# Reading a nanobody interface through its substitutions

The target is a DUF1320 domain-containing protein from Rhodobacterales, possibly a single domain of it.

Target sequence: MDYTSQQELETRYGRRLLVDLTDRSDEPTGVIDAAIVSAAITSAQALVDGFLANHYALPLAEVPDLVAKVTRALVIYELHIYDAPEKIAAEEKKARETLKGIGEGKIRLPIAGVEPAEKPENDVRFTKRERPMSADSMKSYI

Starting nanobody binder, numbered sequentially like the target: QVQLVESGGGLVQAGGSLRLSCAASGSISRFNLVGWYRQAPGKQRELVAAIYRGGNTNYADSVKGRFTLSRDNAKNTVYLQMNSLKPEDTAVYYCNVVGDEEYWGQGTQVTVSS

In silico complex, binder last:
């Protein structure tokens, strides 16, 4: 499941910027190179999933707005293969801080099917739950 | 802290093979994602291959069928077997692991000559 799309990136950052960032051939086409965008989305999603798996089963049942926002910030930054504007770099930095907060359990995502509704922060000690957890159990050994 | 040390890069002729290694200072079984990225000059960093906790793998389309990611939990090492190498595979390859934090290796240069 993709956490964002080329259309969402166009809406957030503008078609002209995406053309400028992706139309890299010697003969400019004037259109967004979907393969370059798709590769950047794939790269960003792998990173995001690495942080999400601490507390959430993957694949996600639905994509929360926060996950999509973080992913877009990572994607647009990756597409700047030369210097990125300060605002883009700052958004990427904030996105990484958000991911760290999610991975540490300090930021909770509102997704159905990941946690039972009554679960406290400390994730039941295995005594009540049949599974030790999908994503979180291996982290506890660190 | 986790330290990652890549090795196995170098110069190879097109059609050749290399095996990259990434040795971790801690158990790699504890990470949610273990994988390889690459970056060539003038290009964006791209995912090459990743393995997630649970065993699912993800390969870039450009390397499917040529590259194989594997892990040796006993040696805390991740491998990337690269076969049928092409000049466009030339890049710095970075080992990456993600758990509660993100860790990167220093990178290893792979150069594929025609």
């Amino acid at each position: 499941m993709d956490y964002t799309s080329q259309q969402e990136l166009e809406t957030r950052y503008g078609r002209r910027l995406l053309v400028d960032l992706t139309d890299r051939s010697d003969e400019p086409t004037g259109v967004i190179d979907a393969a370059i965008v798709s590769a950047a989305i794939t790269s960003a999603q792998a990173l995001v999933d690495g942080f999400l798996a601490n507390h959430y089963a993957l694949p996600l049942a639905e994509v929360p707005d926060l996950v999509a926002k973080v992913t877009r910030a990572l994607v647009i930054y990756e597409l700047h293969i030369y210097d990125a504007p300060e605002k883009i770099a700052a958004e990427e930095k904030k996105a990484r801080e958000t991911l760290k907060g999610i991975g540490e359990g300090k930021i909770r995502l509102p997704i159905a099917g990941v946690e039972p509704a009554e679960k406290p922060e400390n994730d039941v000690r295995f005594t009540k739950r049949e599974r030790p957890m999908s994503a979180d159990s291996m982290k506890s050994y660190i | 802290q986790v330290q990652l040390v890549e090795s196995g890069g170098g110069l190879v002729q097109a059609g050749g093979s290399l095996r990259l290694s990434c040795a971790a200072s801690g158990s790699i079984s504890r990470f949610n994602l273990v994988g390889w990225y690459r970056q060539a000059p003038g290009k964006q960093r791209e995912l090459v291959a990743a393995i997630y906790r649970g065993g699912n793998t993800n390969y870039a389309d450009s390397v499917k069928g040529r590259f194989t990611l594997s892990r040796d939990n006993a040696k805390n090492t991740v491998y990337l077997q690269m076969n049928s190498l092409k000049p466009e595979d030339t890049a710095v390859y970075y080992c990456n692991v993600v758990g509660d934090e993100e860790y990167w290796g220093q990178g290893t240069q792979v150069t594929v000559s025609s």

All structures and binding changes here were computed, and none was observed experimentally.

## Round 1: R30→H

As for R30→H in CDR1, the binder ended up with about the same predicted binding as before. Arginine had no steady contact, and histidine only grazed the target's N54. The pose shifted, and the binder's Y37 lost its hydrogen bond to the backbone of target S43. The starting design was kept.

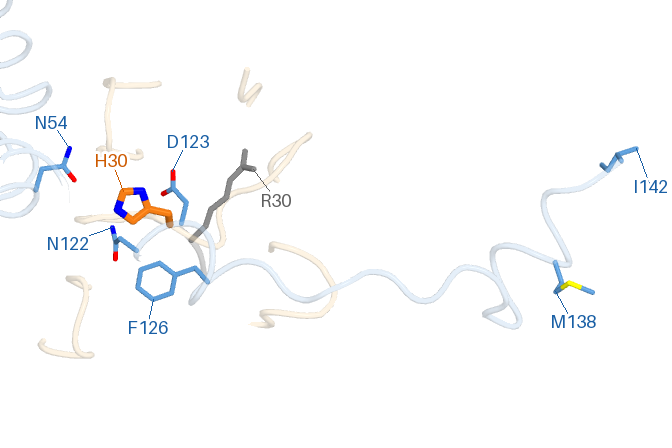
R30→H with target N54, N122 and D123, showing the old side chain in gray, the new one in orange and target residues in blue. Here and below, any dashes link polar atoms that lie close in one sampled model; a bond that most other predictions lack is treated as absent in the text.

## Round 2: E102→K

Binding-wise, the E102→K variant was predicted to be impaired. This CDR3 glutamate had packed against target L47 and F51 and formed a salt bridge with target R96. The lysine variant could not be placed reliably, plausibly because it exchanged that attraction for repulsion.

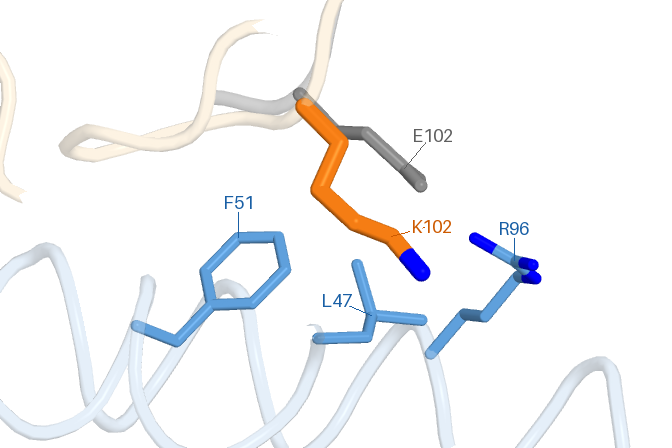
E102→K overlaid on the earlier pose, with target L47, F51 and R96.

## Round 3: E102→R

The E102→R variant was a weaker predicted binder than the best design so far. Arginine also removed the acidic partner of target R96, and the model again settled on no clear arrangement. Together, the two rounds suggested that positive charge did not suit this position.

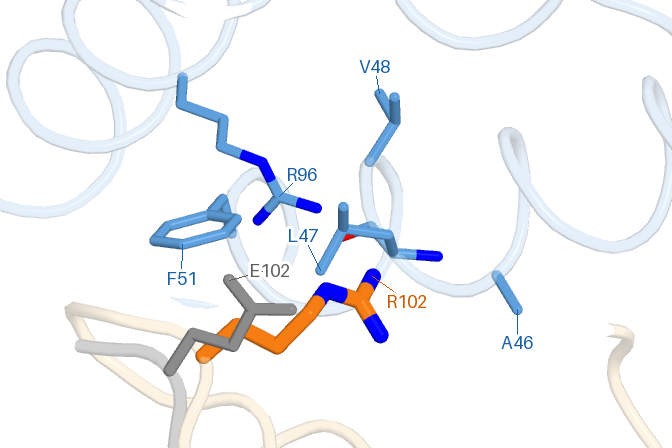
E102→R overlaid on the earlier pose, with target L47, F51 and R96.

## Round 4: R53→Y and V98→F

The computed effect of R53→Y with V98→F was unfavorable for binding. In CDR2, R53 had hydrogen-bonded to the backbone of target A53, while V98 in CDR3 had rested against target G50 and F51. The variant's placement was uncertain. A lost hydrogen bond or crowding by phenylalanine could have been responsible, but the pair could not be separated.

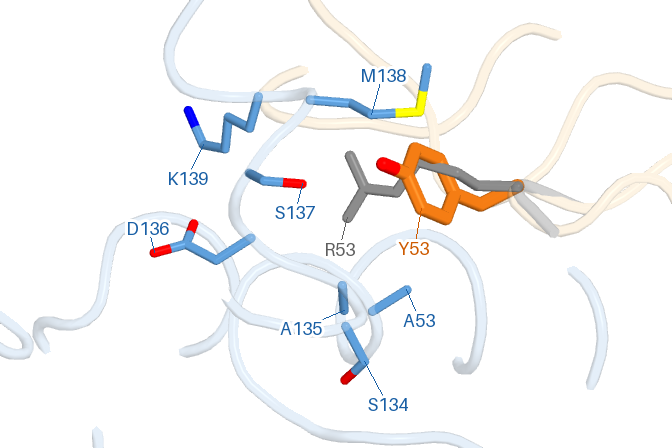
R53→Y overlaid on the earlier pose, with target A53 and S134 through K139.

## Round 5: G99→M

The verdict on G99→M was reduced predicted binding. This CDR3 glycine had only brushed target G50 and F51, and methionine yielded no dependable complex. There may have been little room for a side chain, or the loop may have needed glycine's backbone freedom.

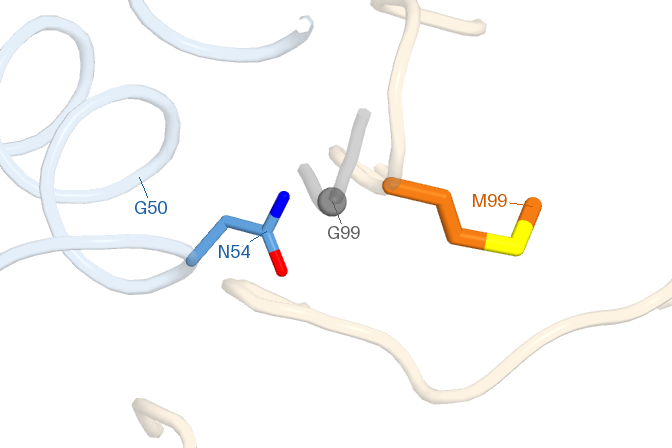
G99→M with target G50 and N54.

## Round 6: N32→D and G99→F

For N32→D with G99→F, the bottom line was poorer modelled binding. N32 in CDR1 had hydrogen-bonded to the backbone of target G50 and packed against G50, A53 and N54. The variant had no trustworthy pose. Aspartate lacks asparagine's hydrogen-bond donor, and phenylalanine again put bulk in place of glycine, so either could have contributed.

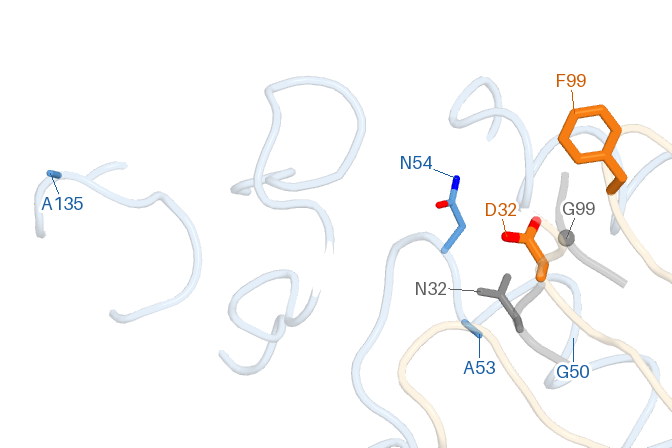
N32→D and G99→F with target G50, A53 and N54.

## Round 7: D100→S

With D100→S in CDR3, the binder ended up binding better in the prediction. Aspartate had made only glancing contact with target F51, N54 and K100, whereas serine packed against target G103 and E104. The pose moved, and the binder's E102 lost its packing on target L47.

A small neutral side chain probably sat more comfortably beside the acidic E104. This variant became the best design so far.

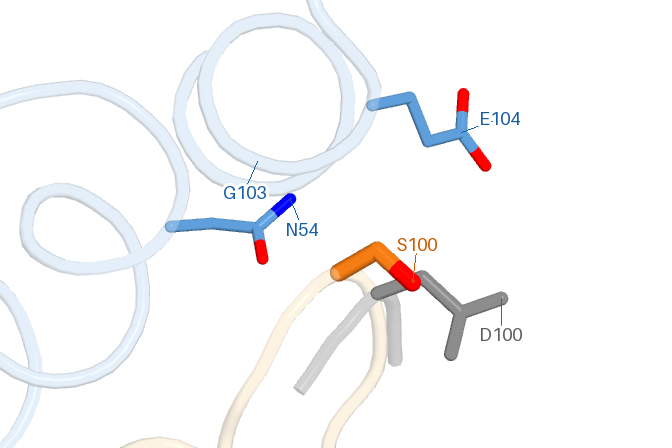
D100→S with target N54, G103 and E104, the old binder overlaid on the new pose.

## Round 8: G54→T

Predicted binding of the G54→T variant was severely impaired. The CDR2 glycine had scarcely reached target R125, and the threonine variant could not be positioned with confidence. So faint a contact did not explain the loss, although a branched residue might have distorted the loop.

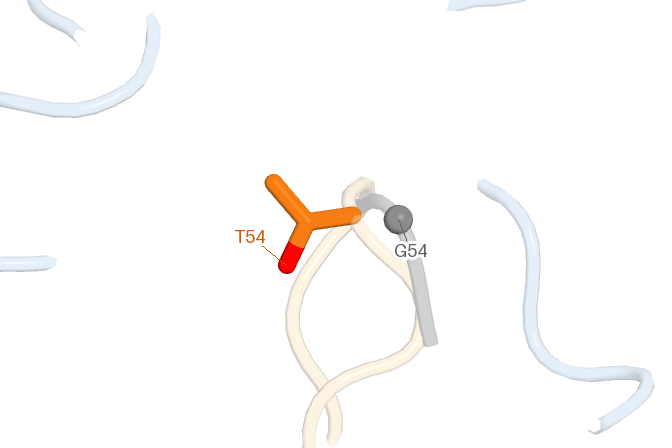
G54→T overlaid on the earlier pose, with no target residue close enough to draw.

## Round 9: L33→Q

The L33→Q variant was computed to be a much weaker binder than the best design so far. Leucine in CDR1 had covered target A46 and G50, and glutamine gave no reliable binding arrangement. These small helical residues offer a largely nonpolar surface, probably a poor place to bury an amide.

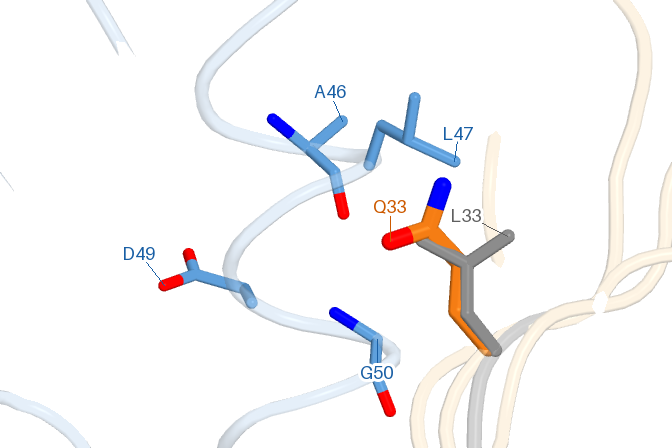
L33→Q overlaid on the earlier pose, with target A46 and G50.

## Round 10: R30→S and E102→W

The predicted effect of R30→S with E102→W was strongly favorable for binding. R30 had by now been packing against target D123, while serine made no steady contact. At position 102, glutamate's F51 contact and R96 salt bridge gave way to tryptophan packing against target L47, F51, L74 and R96.

As the pose shifted, the binder's framework residues Y37 and W104 both gained packing on target L47. The binder's E101 took up a salt bridge with target R96 and no longer lay near the like-charged E104. The binder's R45 was also no longer close to R96.

Tryptophan's broad ring suited the hydrophobic patch, making it a plausible source of the gain, but neither substitution was tested alone. Both were carried forward.

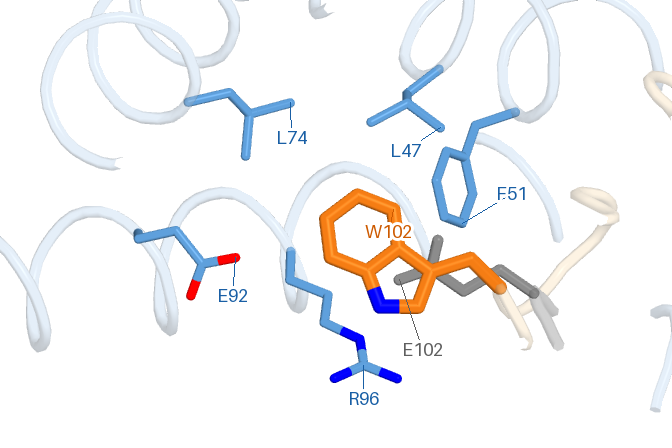
E102→W with target L47, F51, L74, E92 and R96.

## Round 11: L33→E and Y52→N

The computed verdict on L33→E with Y52→N was greatly reduced binding. L33 had packed on target A46, and Y52 in CDR2 had lightly touched target A46 and D49. No convincing complex emerged. Placing charge on a nonpolar surface echoed round 9, although the loss of tyrosine could also have mattered.

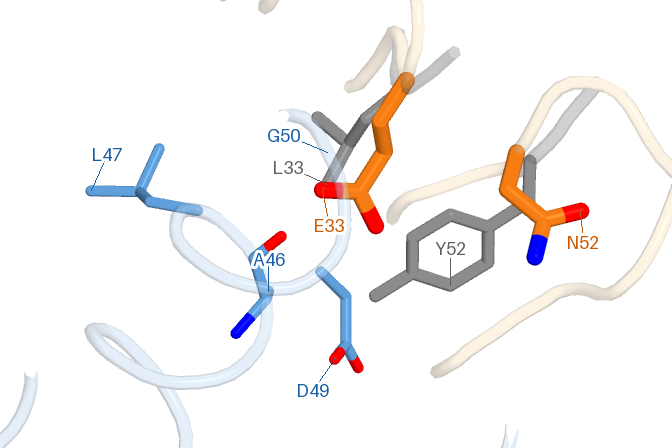
L33→E and Y52→N overlaid on the earlier pose, with target A46, D49 and G50.

## Round 12: N32→T

The bottom line on N32→T was far poorer predicted binding. Asparagine had been hydrogen-bonding to both the target's G50 backbone and its N54, while packing on G50 and A53. The threonine variant's position was unresolved. Though polar, threonine is shorter and branched, and probably could not reproduce the amide's geometry.

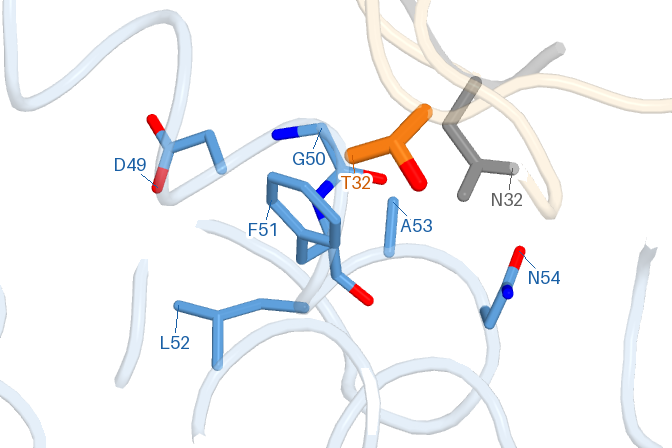
N32→T overlaid on the earlier pose, with target G50, A53 and N54.

## Round 13: V98→T

As for V98→T, the binder ended up with worse modelled binding. Threonine kept valine's packing against target G50 and F51, and in the shifted pose the binder's Y52 even gained a hydrogen bond to target D49. The two side chains are similar in shape, so the likely cost was placing a hydroxyl against a nonpolar surface.

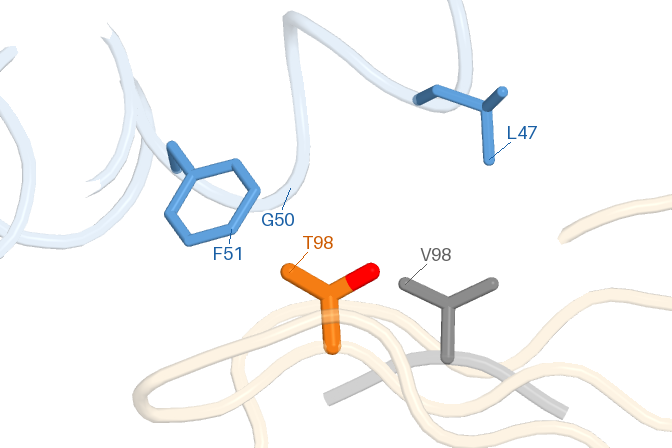
V98→T with target L47, G50 and F51.

## Round 14: E101→D

In predicted binding, the E101→D variant was improved. Aspartate preserved this CDR3 position's salt bridges with target R96 and K100 and added packing against K100. The pose adjusted, and the binder's W102 gained contact with target E92. The shorter acid may have allowed a snugger fit, and the variant became the best design so far.

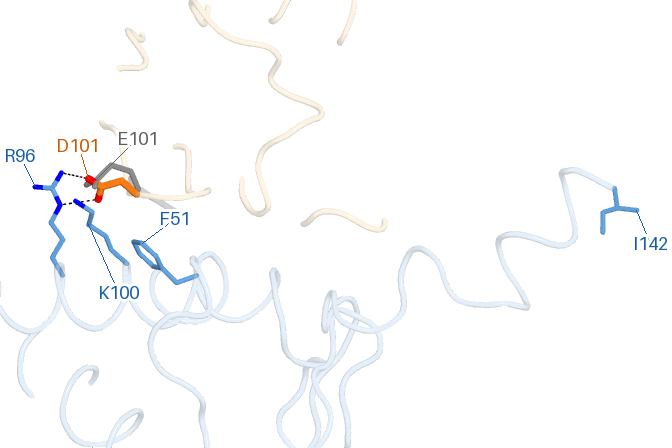
E101→D with target F51, R96 and K100.

## Round 15: D101→L

The D101→L variant was predicted to bind far more weakly than the best design so far. Leucine could not replace aspartate's salt bridges to target R96 and K100, and no credible pose was found. This suggested that negative charge was what the position needed.

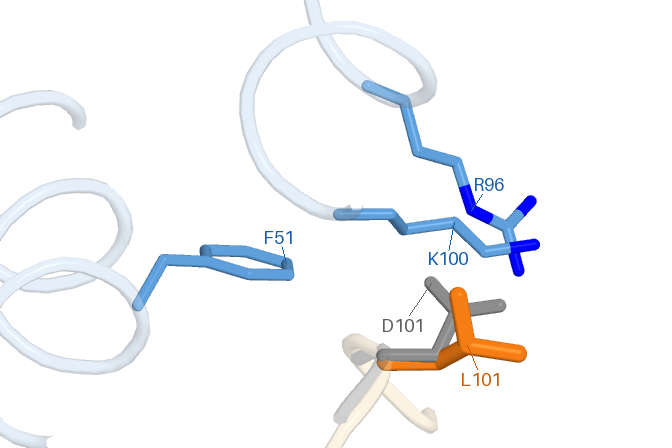
D101→L overlaid on the earlier pose, with target F51, R96 and K100.

## Round 16: F31→I

The modelled effect of F31→I in CDR1 was unfavorable for binding. Neither side chain touched the target steadily. The pose shifted, with the binder's R53 gaining a hydrogen bond to target N54 and the binder's L47 losing its packing on target S43. The contacts offered no clear explanation, though phenylalanine may have supported the loop's shape.

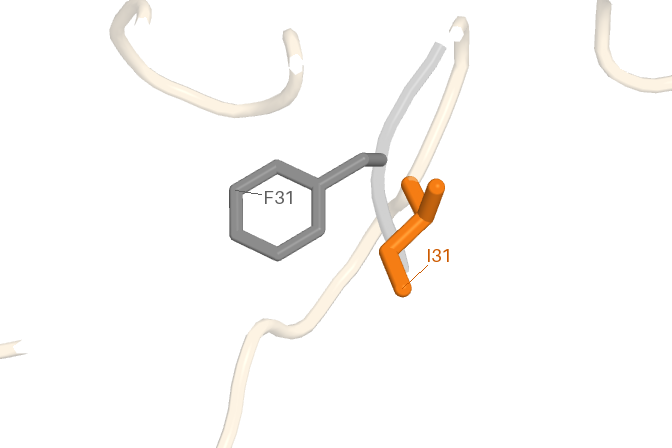
F31→I with the old binder overlaid on the new pose and no target residue close enough to draw.

## Round 17: N32→Y

The verdict on N32→Y was sharply reduced predicted binding. Tyrosine packed against target G50, F51, N54 and G103 and hydrogen-bonded to the G103 backbone, but gave up asparagine's hydrogen bonds to G50 and N54.

In the altered pose, the binder's L33 lost its packing on target A46, and the binder's L47 was off target S43. Framework residue Q44 traded its hydrogen bond to the target's I36 backbone for one to the E78 backbone, and gained packing on I36 and A40. These new contacts apparently did not make up for those displaced.

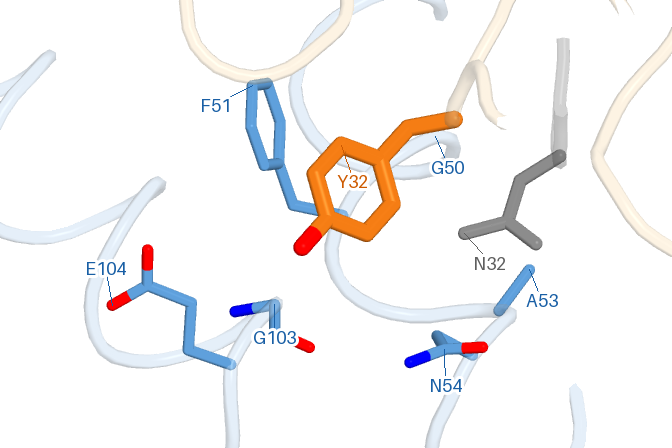
N32→Y with target G50, F51, N54 and G103.

## What this target wants from a binder

The best design overall came from round 14 and carried R30→S, D100→S, E101→D and E102→W. Its interface was modelled with confidence, and its predicted binding was far better than that of the starting design.

Final sequence: QVQLVESGGGLVQAGGSLRLSCAASGSISSFNLVGWYRQAPGKQRELVAAIYRGGNTNYADSVKGRFTLSRDNAKNTVYLQMNSLKPEDTAVYYCNVVGSDWYWGQGTQVTVSS

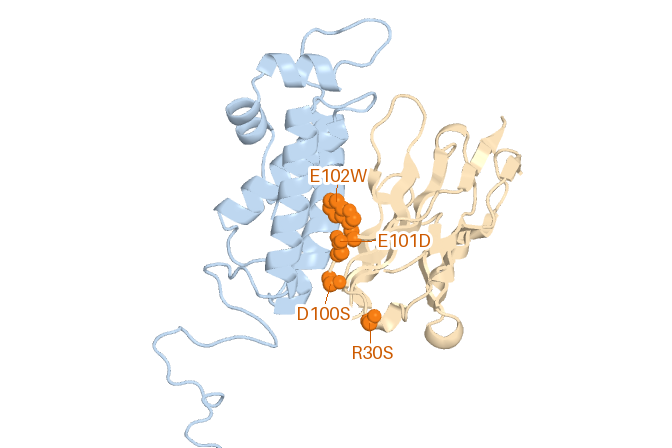
The final complex, with the target pale blue, the binder pale orange and side chains that differ from the start as orange spheres.

The predictions favored nonpolar cover for the target's helical surface, with the binder's L33 over A46 and G50 and its V98 over G50 and F51. The binder's W102, introduced together with S30, covered target L47, F51 and L74. Polar positions were just as particular: asparagine at 32 for the target's G50 backbone and N54, aspartate at 101 for R96 and K100, and a small neutral serine at 100.

The framework also carried part of the modelled interface, though it was never varied. The binder's Y37 and L47 hydrogen-bonded to target S43, its Q44 to target R24 and the I36 backbone, and its R45 formed a salt bridge with target E78.

The predictions argued against positive charge at binder position 102, polar side chains at 33 or 98, and removing the acid at 101. They also favored keeping the binder's N32, F31, G54 and G99, the last three despite little or no direct contact with the target.